# A nanobody against a Paraclostridium LytR/AlgR response regulator

The starting design is a nanobody (VHH) that sits with all three CDRs against a patch of helix, loop and strand on its target, a LytR/AlgR family response regulator transcription factor from Paraclostridium.

Target sequence: MKIAICDDEKIYRDTVKSYIAKFSKSIDTSITIFEYDSGLKLLDDINDKDFDLIILDIVMDDIDGIETAKKIRFLDKEVCIVFLTNYSEYAIKGYGLNVYEYLLKESLNEEKLKKIILEVKKIKKLGL

Starting design: QVQLVESGGGLVQAGGSLRLSCAASGRTDSIAIVGWFRQAPGKERDIVAAIVFSLDVTYYADSVKGRFTISRDNAKNTVYLQMNSLKPEDTAVYYCNAQDRFGWPKGEPNSWGQGTQVTVSS

Co-folded model of the target and the binder:
Amino acid sequence: MKIAICDDEKIYRDTVKSYIAKFSKSIDTSITIFEYDSGLKLLDDINDKDFDLIILDIVMDDIDGIETAKKIRFLDKEVCIVFLTNYSEYAIKGYGLNVYEYLLKESLNEEKLKKIILEVKKIKKLGL
Amino acid sequence: QVQLVESGGGLVQAGGSLRLSCAASGRTDSIAIVGWFRQAPGKERDIVAAIVFSLDVTYYADSVKGRFTISRDNAKNTVYLQMNSLKPEDTAVYYCNAQDRFGWPKGEPNSWGQGTQVTVSS
């Protein structure tokens, strides 16, 4: 499973990686993580990496996560997008982008992230 | 898949109230967002209010702020639009729409209801 983490703040990328590392031993899935500190850098890799899941911050410099997700959907209709953000008031701007889930950074924990990854695995494996 | 049925529309005097219901059935655990939209004759369908389920965040169009309230009852799989202080310009067909978290990869997998007429007389 290929997972992209896109956030301009390294501490949040590290937090997500730490949670994945804790439960990756307990699930029957090889996980490869790719990190991006900007939406533009993520978009440069979209066609080459064939991501299964993108964990994306909404508020970022240059292009925000909403504009990033719009451009992703133009290129890839199938990738799962999860917004992970401090700024819940912007979540409604994702309306119509087929976002899998909206999460607050302050409420994220290992169990929520494990649940999301297991559901994405199930969908991609079964072609749902 | 999710099916939606709107209800609660009707004729009401200006200043009156109505409560619209959007009852969801089928795979309702897949709903991420529900939005209420309205369409007056000869106009485009405009968003009125929305609720993001995971965050419990609500949105309102400026024209309805303070008068309309969106809410949900998870036990009944129903989203409500409480409309107070109704004005003639609120006259429209009202639609609910659900964004499905499993509706990808098929492009624009939106679920719409059939609509309910709201008519506000002066």

Every structure and binding outcome here comes from prediction, not measurement. Residues are numbered sequentially along each chain, not by an antibody scheme.

Target Y95, in a loop, is surrounded by binder I33, F37, N97 and Q99, and takes hydrogen bonds from binder G35 and N97. On one side, CDR2 covers target S88 and I92 in a helix and the strand around target Y102. On the other, CDR3 reaches across target N98 and Y100 to E78 and I123.

Step 1. The complex between the target and the V34P/Y59L variant is predicted to be far less tight than with the starting design. Binder V34 only grazes target Y95, while binder Y59 rests on target I92. The variant has no reliable pose. Proline may distort the backbone beside the Y95 site, or leucine may cover I92 less well than a ring.

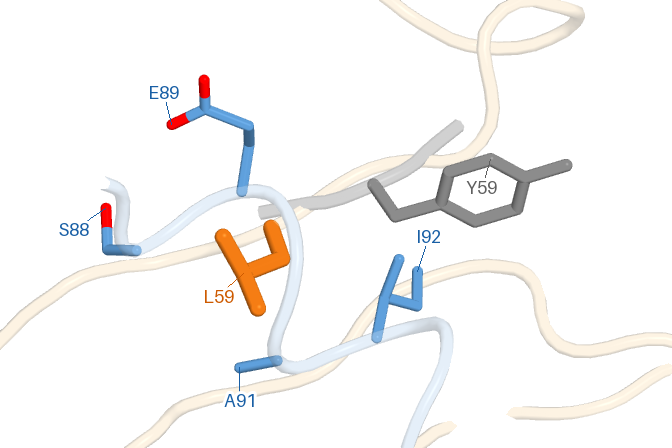
Binder mutation Y59L, with the old side chain in gray, the new one in orange, and target S88, E89, A91 and I92 in blue. Each close-up shows one of several predicted models, with close polar atoms joined by dashes; the discussion ignores those that don't recur across predictions.

Step 2. Predicted binding strength for the S54L/P105G variant is lower than for the starting design. Binder S54 hydrogen-bonds to target E101 and the backbone of target Y102, and binder P105 lies against target E78. The new contacts are uncertain, but a leucine side chain cannot make serine's hydrogen bonds, and glycine may loosen CDR3.

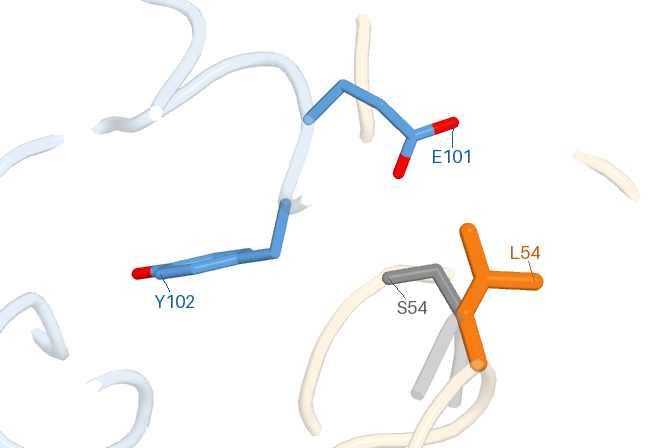
Binder mutation S54L beside target E101 and Y102.

Step 3. After R101Y and F102L, the computed affinity for the target is lower. Binder R101 forms a salt bridge with target E101 and lies on target Y100, while binder F102 touches target Y100 and I123. The variant cannot be placed with confidence. Losing the positive charge, the phenyl ring or both could account for the decline.

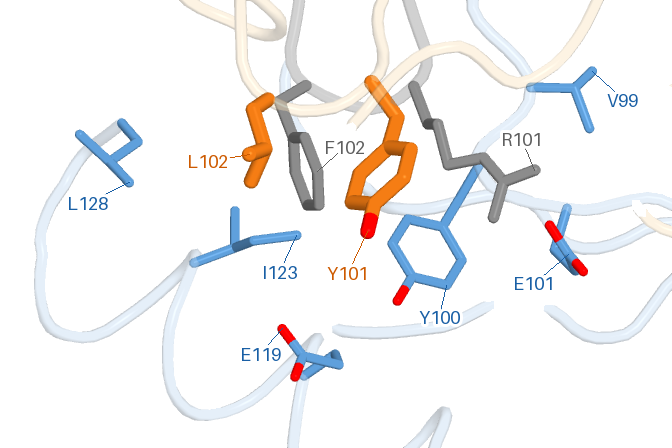
Binder mutations R101Y and F102L near target Y100, E101, E119 and I123.

Step 4. The V34M/Q99V variant is expected to bind the target far worse. Binder Q99 lies along target Y95 and hydrogen-bonds to the backbone of target G96. With no dependable pose, the cause is an inference: valine is too short and nonpolar to replace glutamine's amide, and methionine adds bulk at a position that hardly meets the target.

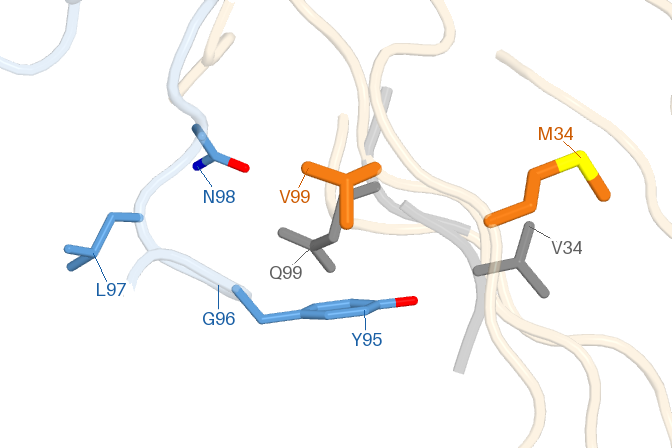
Binder mutations Q99V and V34M with target Y95, G96, L97 and N98.

Step 5. The modelled complex with the I33V/A98G variant is less tight than with the starting design. Binder I33 touches target Y95 and Y102, whereas binder A98 only brushes Y95. Each mutation removes a single carbon, and the resulting pose is uncertain. Glycine might make the base of CDR3 too flexible, but its effect is not isolated.

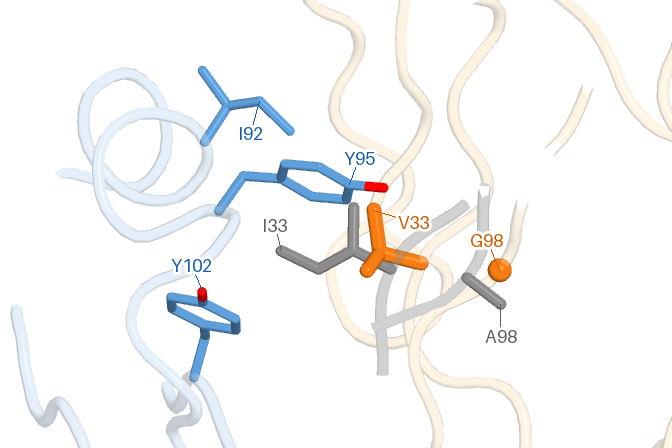
Binder mutations I33V and A98G with target I92, Y95 and Y102.

Step 6. Computed binding strength for the L55K/F102K variant is far lower than for the starting design. Binder L55 nestles among target S88, Y102, L103 and L104, and binder F102 covers target Y100 and I123. No convincing pose emerges. Both patches are largely hydrophobic, so burying a charged lysine in either is likely to be costly.

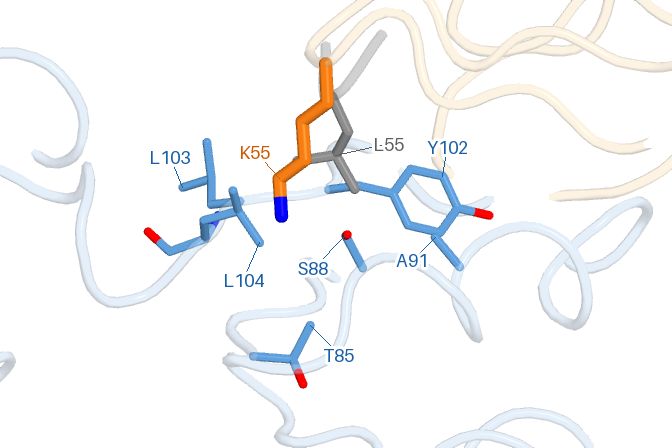
Binder mutation L55K, laid onto the earlier design's pose, near target S88, Y102, L103 and L104.

Step 7. After G35K and F102M, the predicted affinity is far lower. The backbone of binder G35 hydrogen-bonds to target Y95, so a long, charged side chain here may crowd that tyrosine. Methionine at binder position 102 stays hydrophobic but offers target Y100 and I123 no ring. The pose is too uncertain to check either idea.

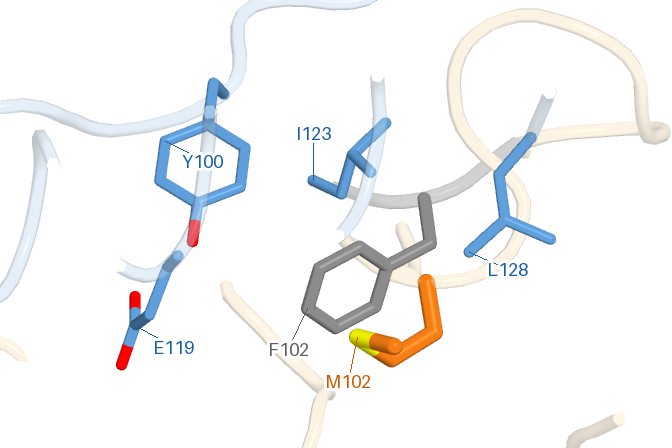
Binder mutation F102M with target Y100, E119, I123 and L128.

Step 8. The V52I/Q99L variant is predicted to bind the target far worse. Binder V52 touches target Y102, and isoleucine is a modest enlargement. Leucine at binder position 99, like valine before it, has no amide to offer the backbone of target G96. That shared loss is a plausible cause, though there is no trustworthy pose to confirm it.

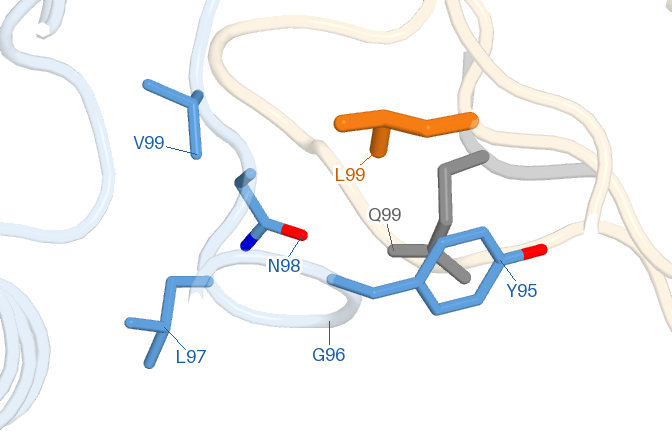
Binder mutation Q99L beside the target stretch from Y95 to V99.

Step 9. The complex with the D100A/G103I variant is predicted to be tighter than with the starting design. Neither original residue holds a steady contact. Now the backbone of binder A100 hydrogen-bonds to target N98, and binder I103 lies against target K77 and N98. Binder R101 adds a backbone-to-backbone hydrogen bond with target Y100, and binder V52 gains target A91 and I92, although binder L55 loses target L103. Removing a charge and adding a branched side chain may together seat CDR3 more closely. Both mutations are carried forward.

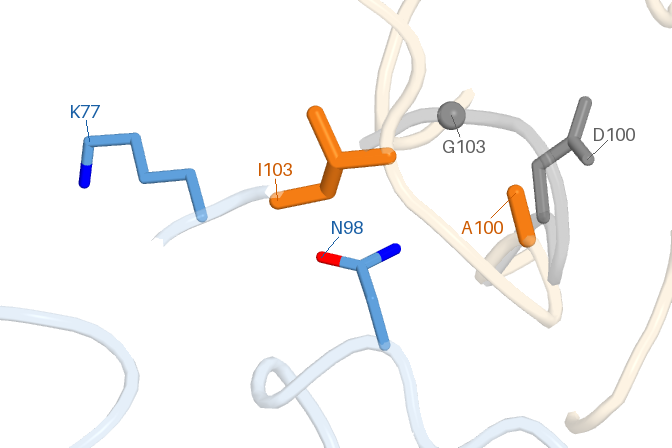
Binder mutations G103I and D100A by target K77 and N98, with the old binder laid onto the new pose.

Step 10. Modelled binding strength for the A50V/I103N variant is lower than for the best design so far. Binder A50 touches target I92 and Y95, but valine keeps only Y95. Binder N103 trades packing against target K77 and N98 for a hydrogen bond to N98. Binder A100 loses its own bond to that residue, and binder V52 and N97 lose packing on target A91 and Y95, respectively. The new bond apparently does not repay these losses.

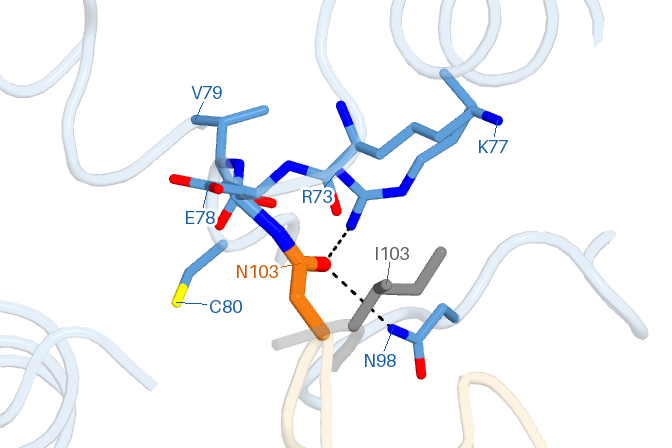
Binder mutation I103N near target K77, E78, C80 and N98.

Step 11. After I33A and F102Y, the predicted affinity is far higher. Binder A33 keeps target Y95 and gives up target Y102. The binder's new Y102 rests on target Y100 and I123, as phenylalanine does. Elsewhere, binder V57 reaches target A91 and binder N110 hydrogen-bonds to target N98, while binder A50 and N97 lose packing on target I92 and Y95, respectively. A smaller residue at 33 may let the surfaces settle together, but the contacts do not explain so large a gain. Both mutations are kept.

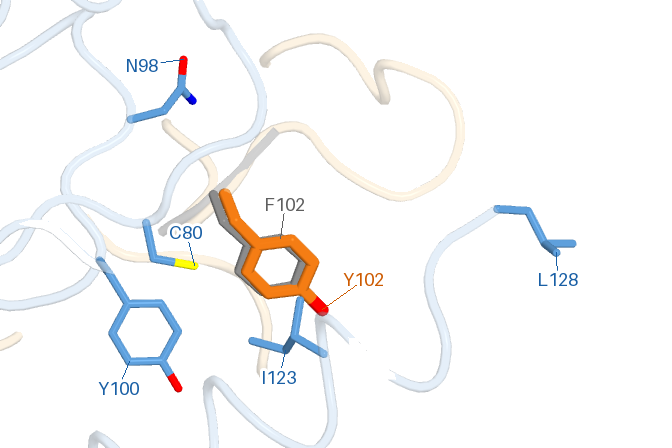
Binder mutation F102Y with target C80, N98, Y100, I123 and L128.

Step 12. The N97E/Q99L variant is expected to bind far worse than the best design so far. Binder N97 hydrogen-bonds to target Y95 through both backbone and side chain, and binder Q99 lies on target Y95 and G96 and bonds to the G96 backbone. The variant finds no reliable placement. Replacing these neutral amides with an acid and a hydrocarbon probably spoils the fit to the target loop.

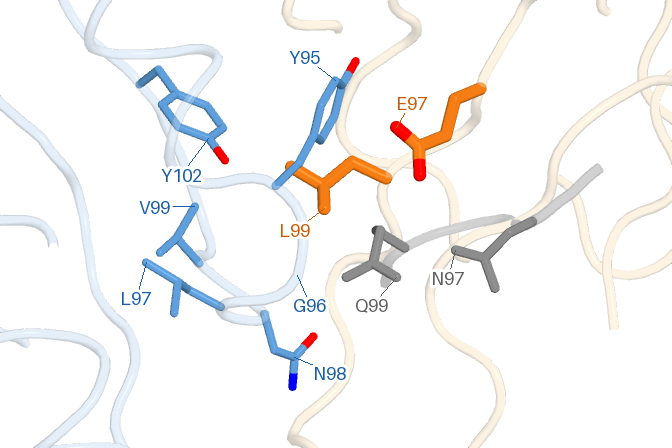
Binder mutations Q99L and N97E near target Y95, G96, N98 and Y102.

Step 13. The computed complex with the V57T/N97D variant is far less tight than with the best design so far. Binder V57 sits on target S88 and A91, whereas the more polar threonine only skims S88 and E89. Binder D97 keeps the hydrogen bonds to target Y95, but binder N110 loses its bond to target N98. Poorer packing may contribute, as may the cost of burying a charge even when its hydrogen bonds survive.

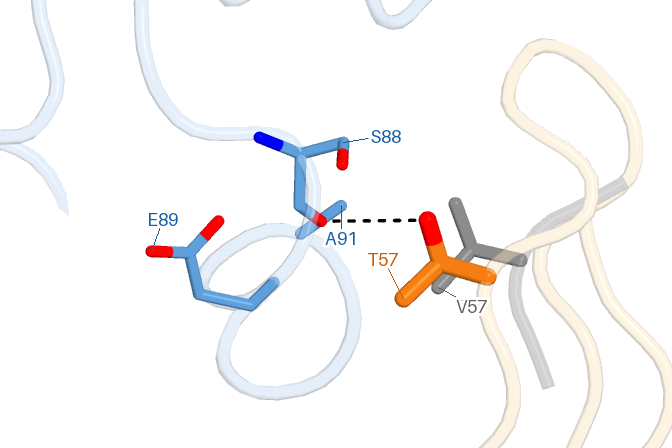
Binder mutation V57T beside target S88, E89 and A91.

Step 14. Predicted binding strength for the G35R/N97L variant is far lower than for the best design so far. Both original binder residues hydrogen-bond to target Y95. The new arrangement is unresolved, but arginine may fill space that the tyrosine needs, and leucine has no polar side chain to pair with it.

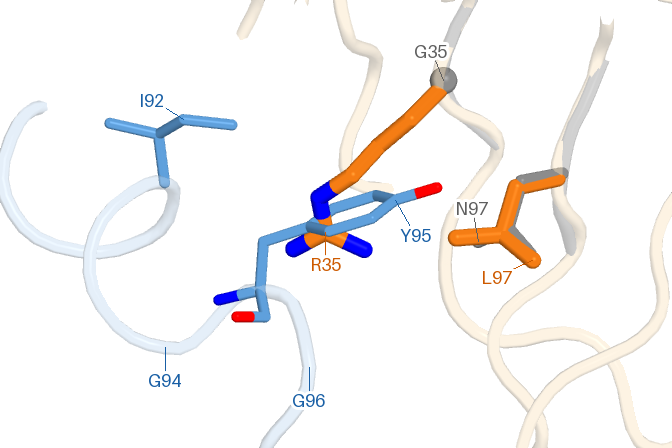
Binder mutations G35R and N97L, laid onto the earlier design's pose, with target I92, G94, Y95 and G96.

Step 15. After V57H and I103D, the modelled affinity is far lower. Binder H57 leaves target S88 and A91 and just grazes target Y102, while binder D103 holds no steady contact. The pose shifts: binder I47 meets target I92, but binder V52, A100 and Y102 lose their contacts with target A91, N98 and Y100, respectively. Aspartate forms no salt bridge with target K77, which suggests that this lysine serves better as a packing surface.

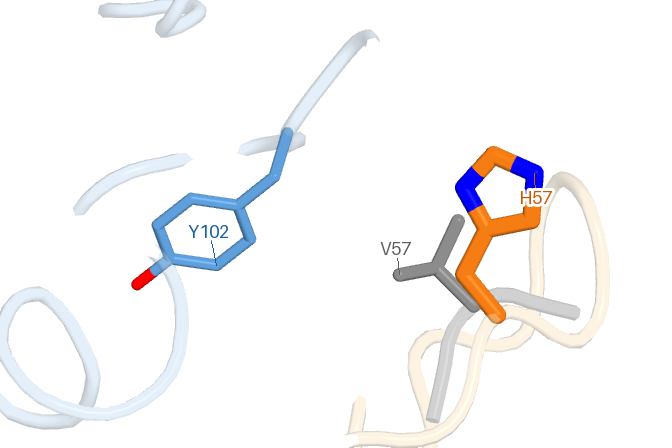
Binder mutation V57H near target Y102, with the old binder laid onto the new pose.

Step 16. The V34M/I103G variant is predicted to bind the target far worse. Binder M34, like valine, scarcely reaches target Y95. Returning binder position 103 to glycine removes the packing on target K77 and N98, leaving a faint touch on target I123. Binder V57 also loses target A91, and binder R101 loses a salt bridge to target E119. This fits a useful role for isoleucine, though V34M may share the blame.

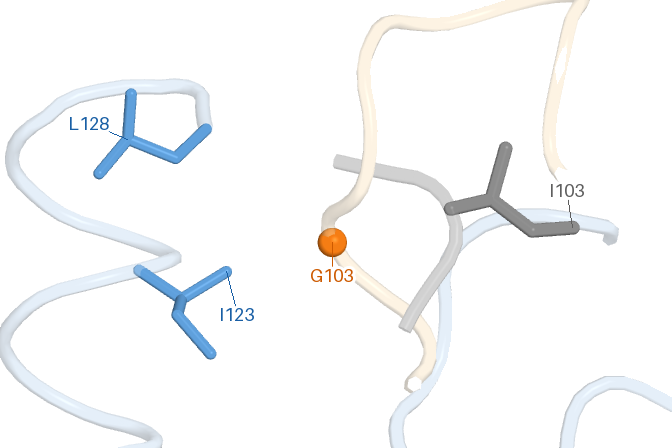
Binder mutation I103G near target I123 and L128, with the old binder laid onto the new pose.

Step 17. The complex with the V52I/N110E variant is predicted to be tighter than with the best design so far. Binder I52 touches target A91, I92 and Y102, as valine does, and may fill that hydrophobic space more fully. Binder E110 gives up asparagine's hydrogen bond to target N98, while binder P105 regains target E78. Neither mutation is isolated, but the result points to Q99L as the likelier problem in step 8. Both mutations are kept.

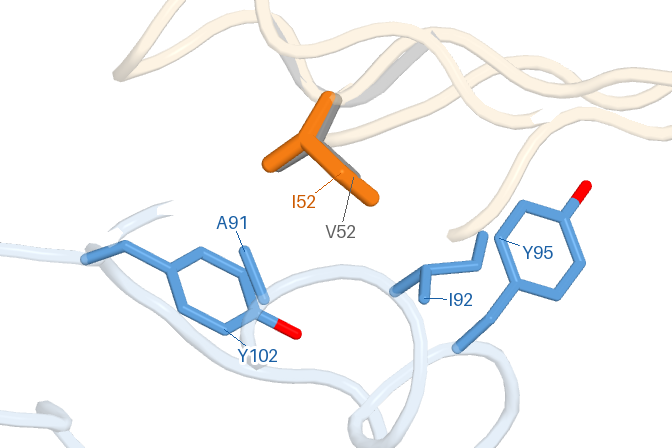
Binder mutation V52I with target A91, I92, Y95 and Y102.

The best design overall comes from step 17 and carries I33A, V52I, D100A, F102Y, G103I and N110E. It is predicted to bind far better than the starting design, and its interface is modelled with confidence.

Final design: QVQLVESGGGLVQAGGSLRLSCAASGRTDSIAAVGWFRQAPGKERDIVAAIIFSLDVTYYADSVKGRFTISRDNAKNTVYLQMNSLKPEDTAVYYCNAQARYIWPKGEPESWGQGTQVTVSS

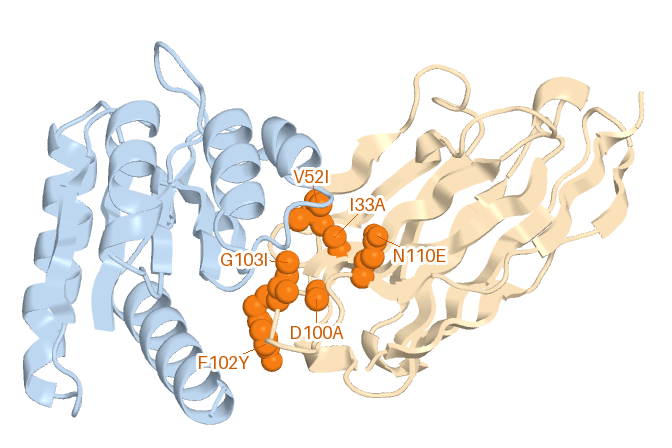
The whole final complex, with the target in pale blue, the binder in pale orange and the side chains that differ from the start as orange spheres.

The predictions favor a binder that encloses target Y95 in an uncharged pocket. Small binder residues A33, G35 and A50 line it together with aromatic F37, and the neutral amides N97 and Q99 hydrogen-bond to the target loop. In CDR2 they favor hydrophobic I52, L55, V57 and Y59 over target S88, A91, I92, Y102 and L104, with a small polar S54 bonding to the target strand.

In CDR3, the favored design has A100 offering its backbone to target N98, a positive R101 paired with target E101 and E119, an aromatic residue at 102 against target Y100 and I123, isoleucine at 103 against target K77 and N98, and P105 on target E78.

Because the mutations come in pairs, each single-position preference is an inference. With that limit, the predictions argue against bulky charged residues at binder position 35, proline or methionine at 34, acids or leucine at 97, aliphatic replacements at 54 or 99, lysine at 55 or 102, and polar replacements at 57 or 103.